# Mutating a minibinder against the ferritin-like protein Dps

The target, the DNA-binding protein Dps: MATFVEFISQLHSAKQQSIVWHHQTTCFEVHKTLNNFYDEILGLIDGLVESTSGVYGRPQGYSVQTLKDYVDVQTTYNYFVDLYNYIQTQRAGVYQDTWIQNQIDEVAQLVAETTYLLTLD

The starting 67-residue minibinder: QRISFANLTIEDLRRVFREIGREFRRRFGDGRARRAASADGDDDADRDWQAILAMVRQVFRELRAAQ

Co-folded model of the target and the binder:
Amino acid sequence: MATFVEFISQLHSAKQQSIVWHHQTTCFEVHKTLNNFYDEILGLIDGLVESTSGVYGRPQGYSVQTLKDYVDVQTTYNYFVDLYNYIQTQRAGVYQDTWIQNQIDEVAQLVAETTYLLTLD
Amino acid sequence: QRISFANLTIEDLRRVFREIGREFRRRFGDGRARRAASADGDDDADRDWQAILAMVRQVFRELRAAQ
């Protein structure tokens, strides 16, 4: 199971990956969908870290994954499918307070919305 | 007995995606197809994307509220 800082690090990685792909894609729908994602995920990360730090202290040991260049919509879609699966399988290892898990529901919803929007032609 | 959002798998999401697609066609049918084909510029495409996002968010809000 992921620790809290590992979980947040994965979200930071997705944020940065989305920014890079937003800049590289030539597809309008992908461009808009990724812009919405990285703007929204930033707010959710901030809310999670700030609220949990007040109770559990400030996390240490952040990391981010190596960024990849944009290939196509299918590769980007598969990335968000994998991110959704990561969130839902790893959230059990994060703080179990109901109000923290509710915030993780908002993260999962954003990723699900993003995944759907990437299926549009 | 009821699927919580925390336990919603990607396979469950694909079923939700089919429901969203049906609702999209119900609301935007031939009109959306004609608009997309016209490609009247960035402002029209952005309005279309915003409308789709709003619908998708509403569906997920309703899914979560049922939990």

The site was mostly helical. The binder's N-terminal loop and first helix lay along the target's Tyr84, Gln88, Ala112 and Tyr116. Its second helix ran from the target's Phe28 and Lys32 past acidic Glu40 and Glu113 to Gln109. All structures and outcomes here came from computation, not from measurements of binding.

## 1. I20W, D42V, F60Q

With I20W, D42V and F60Q, the mutant ranked far lower than the starting design. No reliable pose emerged. Binder Ile20 had rested on the target's Tyr116, and Phe60 on its Gln109, Ala112 and Glu113, while Asp42 had no steady partner. Tryptophan may have crowded the first contact, or glutamine covered the second poorly.

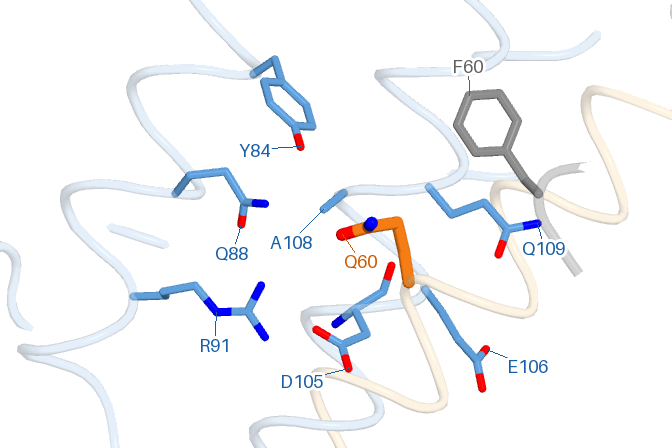
F60Q laid onto the earlier pose near target Asp105, Glu106 and Gln109, with the old side chain gray, the new one orange and target residues blue. Throughout, dashed lines are the polar contacts of just the one model drawn; some don't hold up in repeat predictions, and the text doesn't count them.

## 2. I10R, L53A, R57T

Combining I10R, L53A and R57T was predicted to be severely damaging, and the binder could not be placed confidently. Arginine put a long, charged chain where Ile10 had met the target's Val81, Tyr84 and Asn85. Threonine could not reproduce Arg57's salt bridges to target Glu40 and Glu113. Either seemed costlier than trimming Leu53, which only grazed the target.

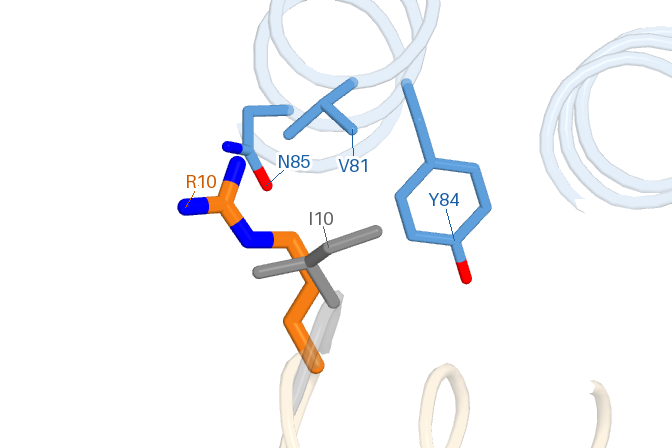
I10R laid onto the earlier pose beside target Val81, Tyr84 and Asn85.

## 3. V56I, R57Y, F60I

The modelled interaction got much weaker with V56I, R57Y and F60I. The pose was uncertain, but all three original residues had contacted the target's Glu113. Losing Arg57's charge, enlarging Val56 or removing Phe60's flat ring could each have spoiled that patch.

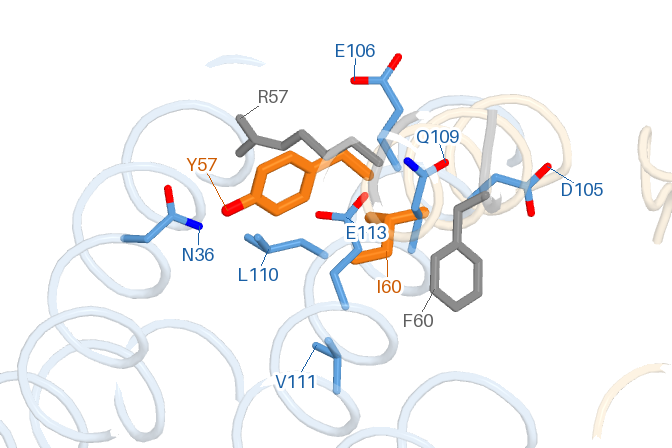
R57Y and F60I laid onto the earlier pose near target Asn36, Gln109 and Glu113.

## 4. L8A, A45N, W49H

The L8A, A45N and W49H mutant ranked far lower, without a dependable pose. Binder Trp49 had spanned the target's Lys32, Thr33 and Asn36 and hydrogen-bonded to Thr33, so histidine's smaller ring probably covered too little. Asparagine made Ala45's contact with target Phe28 more polar. Leu8 had hydrogen-bonded through its backbone, which alanine could in principle still do.

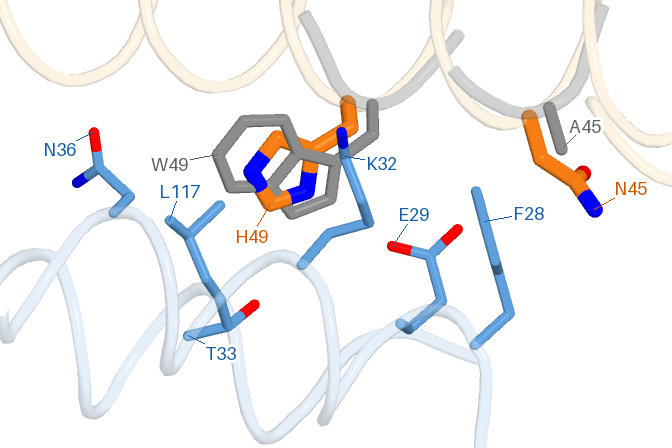
W49H and A45N beside target Phe28, Lys32, Thr33 and Asn36.

## 5. L13F, R14K, R61K

Together, L13F, R14K and R61K greatly weakened the modelled interaction, leaving the placement unclear. Both arginines had only brushed the target, and lysine kept their charge. The likelier cause was at Leu13, where the space against target Tyr84 and Ala112 may not have admitted a rigid ring.

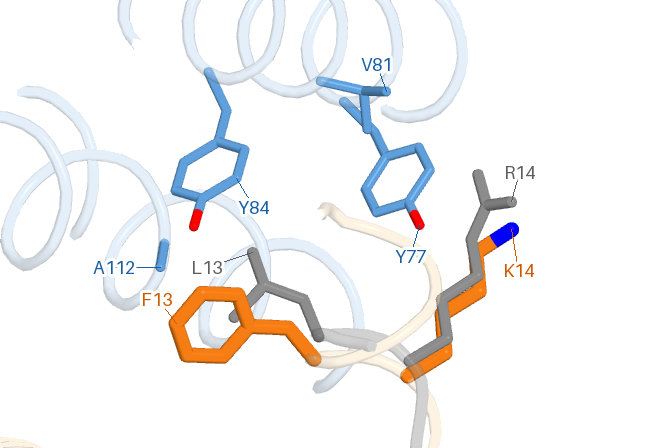
L13F and R14K near target Tyr77, Val81, Tyr84 and Ala112.

## 6. F17I, D42P, L53M

This mutant carried F17I, D42P and L53M and ranked lower. Its pose was unreliable too. Binder Phe17 had lain against the target's Thr115 and Tyr116, a fit that branched isoleucine might not match. The other two positions had contributed little contact, although proline could have disturbed the second helix.

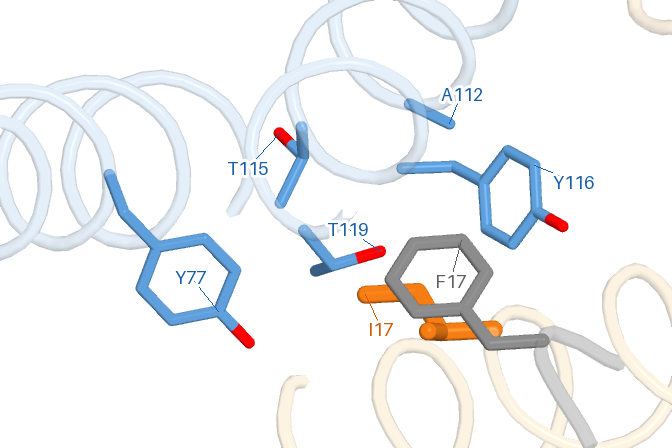
F17I beside target Ala112, Thr115 and Tyr116.

## 7. L8M, V56T

The pair L8M and V56T was predicted to be advantageous and became the best design so far. Binder Thr56, shaped like valine but more polar, stayed against the target's Glu113 and Tyr116. Met8 kept a backbone hydrogen bond to target Tyr84 but lost the one to Gln88. Elsewhere, binder Ile52 reached target Leu117, and Ile10 let go of Tyr84 and Asn85. These shifts did not clearly explain the gain.

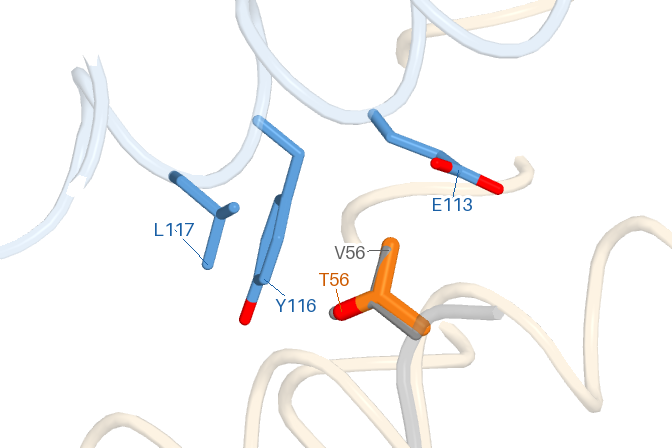
V56T beside target Glu113, Tyr116 and Leu117.

## 8. F17M, D46E

Adding F17M and D46E to the new best design made it rank far lower. Locally, little changed: binder Met17 still met the target's Thr115 and Tyr116, and Glu46 kept the salt bridge to its Lys32. Farther off, binder Leu53 gained target Asn36, but Ile52 lost Leu117 and Arg57 lost its packing and salt bridge with Glu113. Replacing a rigid ring with flexible methionine may have let the helices shift.

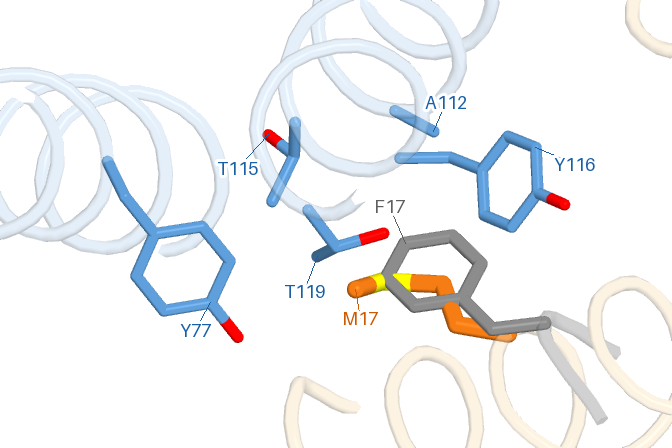
F17M near target Tyr77, Thr115 and Tyr116.

## 9. A36P, D42L, D46E

With A36P, D42L and D46E, the modelled interaction got stronger, and all three were carried forward. Binder Glu46 now packed against the target's Lys32 as well as pairing with its charge. Leu42 brought a nonpolar side chain to the edge of target Phe28, while Pro36, in the binder's loop, made no steady contact. No single mutation could be credited, but D46E's presence here pointed to F17M as the previous mutant's problem.

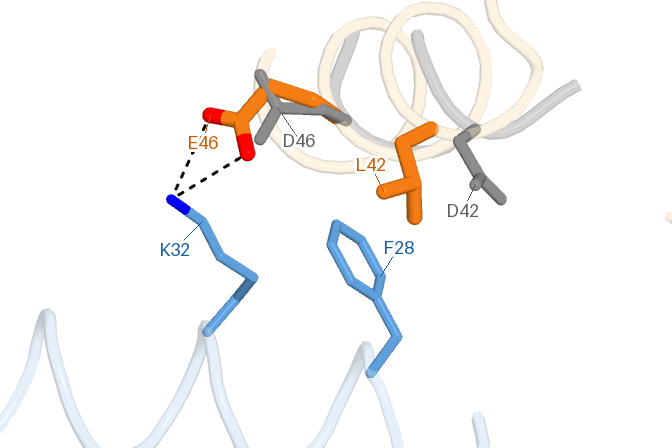
D46E and D42L beside target Phe28 and Lys32.

## 10. F5E, T56I, R64H

Introducing F5E, T56I and R64H was predicted to be highly damaging, and no trustworthy pose remained. Binder Phe5 had covered the target's Asp105, Ala108 and Gln109, so glutamate risked repulsion from Asp105. Histidine probably lacked the reach and charge for Arg64's salt bridge to target Glu106 and hydrogen bond to Gln109. Isoleucine again added bulk at position 56.

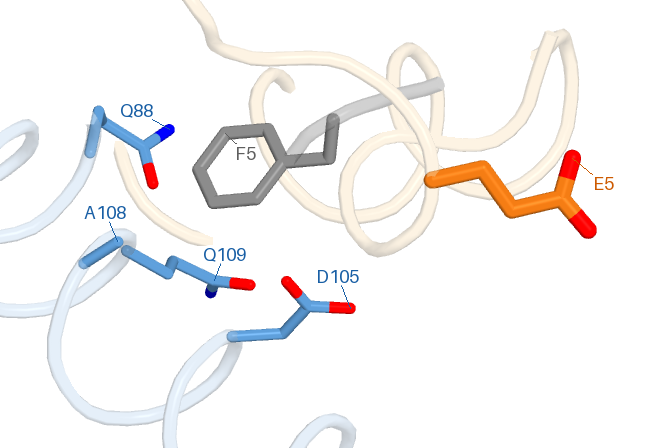
F5E laid onto the earlier pose near target Gln88, Asp105, Ala108 and Gln109.

## 11. A6V, L13F, F17M

The combination of A6V, L13F and F17M ranked far lower, with its pose unresolved. Valine enlarged a loop residue that had touched the target's Arg91. The other two mutations had each appeared in a much weaker mutant, reinforcing the suspicion that the surface around target Ala112 and Tyr116 suited the original shapes.

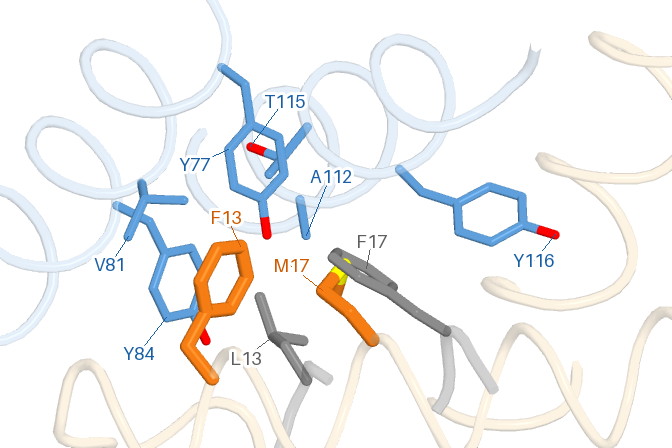
L13F and F17M near target Tyr84, Ala112, Thr115 and Tyr116.

## 12. I10P, R57K

After I10P and R57K, the modelled interaction was much weaker. Binder Lys57 kept the salt bridges to target Glu40 and Glu113 but no longer packed against Glu113, and Pro10 touched Asn85 instead of Val81. Binder Phe5 lost target Asp105 and Ile52 lost Leu117, while Phe17 gained Tyr77 and Thr119 and Leu53 gained Asn36. Proline may have repositioned the first helix, or charge alone may not have sufficed at 57.

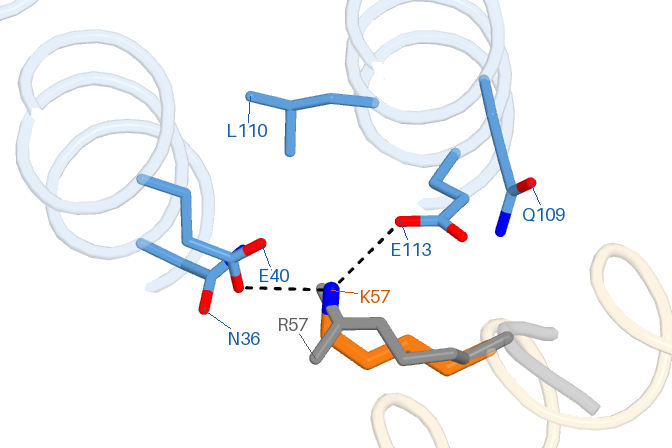
R57K near target Glu40, Gln109 and Glu113.

## 13. I10A, I20L, L53K

The mutant with I10A, I20L and L53K ranked higher and became the best design so far. Where Leu53 had made only glancing contact, binder Lys53 packed against the target's Asn36 and Leu117, hydrogen-bonded to Asn36 and formed a salt bridge with Glu40. Ala10 traded contact with target Val81 for a backbone hydrogen bond to Asn85, and Leu20 stayed on Tyr116. Binder Met8 regained its bond to target Gln88, though Ile52 lost Leu117. The new polar contacts plausibly helped, but their shares could not be separated.

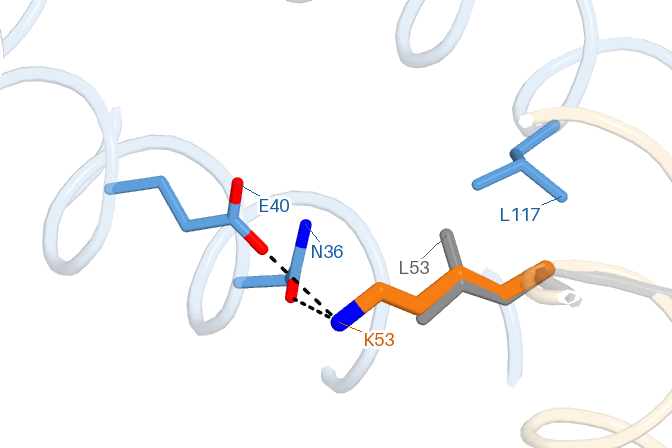
L53K beside target Asn36, Glu40 and Leu117.

## 14. F24A, W49Y

F24A with W49Y was predicted to be tolerated, ranking about the same, and was not carried forward. Binder position 24 skimmed the target's Tyr116 with either side chain. Tyr49 kept an aromatic face on target Lys32 and Thr33 and hydrogen-bonded to Thr33 and Asn36. That may have offset the loss of packing on Asn36, along with binder Lys53's bond to it and Glu46's packing on Lys32.

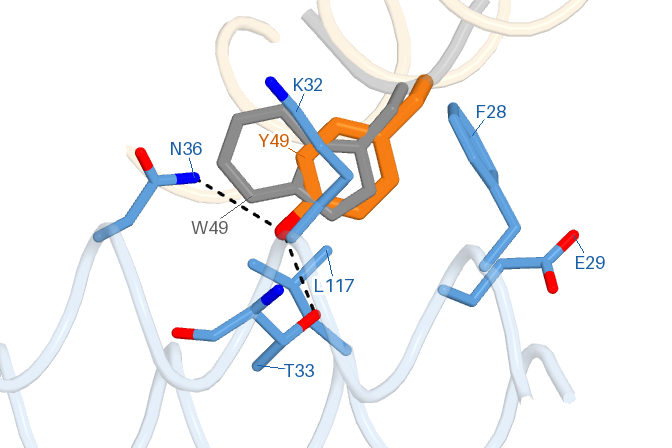
W49Y beside target Lys32, Thr33 and Asn36.

## 15. F17M, D30S, W49H

The set F17M, D30S and W49H ranked far lower and gave no credible pose. Asp30, in the binder's loop, had no steady partner. The likelier causes were losing the ring against target Tyr116 and shrinking the one against Lys32 and Thr33, where histidine offered less nonpolar surface than tryptophan or tyrosine.

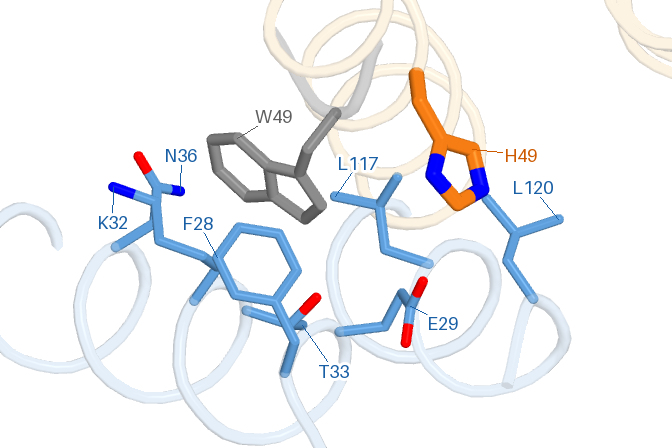
W49H laid onto the earlier pose near target Lys32, Thr33 and Asn36.

## 16. F17Y, F24N, R57E

With F17Y, F24N and R57E, the modelled interaction got far weaker, and the pose was doubtful. Binder Glu57 would have faced the target's Glu40 and Glu113, turning attraction into repulsion. Tyr17's hydroxyl might also have fitted poorly by target Thr115 and Tyr116, whereas position 24 had been peripheral.

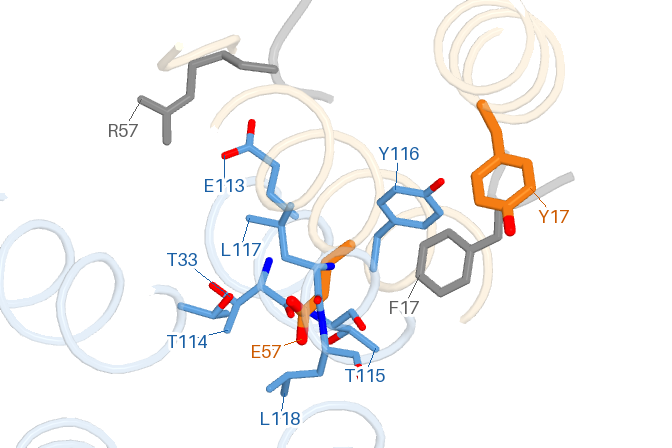
F17Y and R57E laid onto the earlier pose near target Glu113, Thr115 and Tyr116.

## 17. L20Q, F60Y, R64Q

Making L20Q, F60Y and R64Q was predicted to be very damaging, with no convincing placement. Glutamine made binder position 20 polar against the target's Tyr116 and removed the charge with which Arg64 had paired with its Glu106. Tyr60 added a hydroxyl near target Ala112, possibly without room for it.

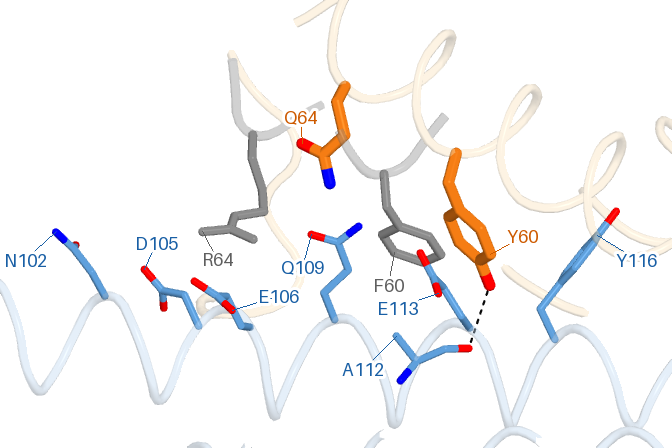
F60Y and R64Q near target Glu106, Gln109, Ala112 and Glu113.

## What the predictions favor

Mutant 13 was the best overall, ranking far higher than the start with a confidently predicted interface. It carried L8M, I10A, I20L, A36P, D42L, D46E, L53K and V56T.

Its sequence: QRISFANMTAEDLRRVFRELGREFRRRFGDGRARRPASADGLDDAERDWQAIKAMTRQVFRELRAAQ

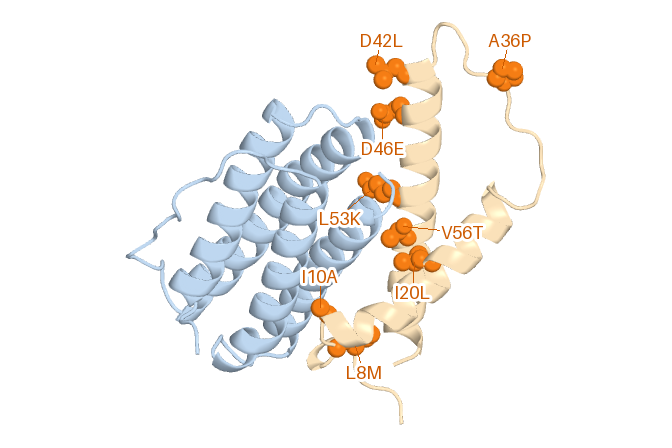
The final complex, with the target pale blue, the binder pale orange and the side chains that differ from the start as orange spheres.

Because mutations came in groups, the preferences at single positions are inferences. The predictions favor a nonpolar core of binder Leu13, Phe17, Phe60 and leucine or isoleucine at 20, covering the target's Tyr84, Ala112, Thr115 and Tyr116. Compact threonine or valine suits binder position 56 beside it. Binder Phe5 covers target Ala108, while the backbone at 8 and 10 bonds to target Tyr84, Gln88 and Asn85.

Along the second helix, they favor complementary charges: binder Lys53 and Arg57 toward target Glu40, Arg57 also toward Glu113, Arg64 toward Glu106, and Glu46 toward Lys32. Binder position 49 suits tryptophan or tyrosine over target Thr33, with nonpolar Leu42 and Ala45 against Phe28.

They argue against replacing binder Phe17, Arg57 or Phe60, since even conservative swaps appeared only in lower-ranking mutants. The same caution applies to extra bulk at 13 or 56, histidine at 49, arginine or proline at 10, and acidic side chains facing the target's own.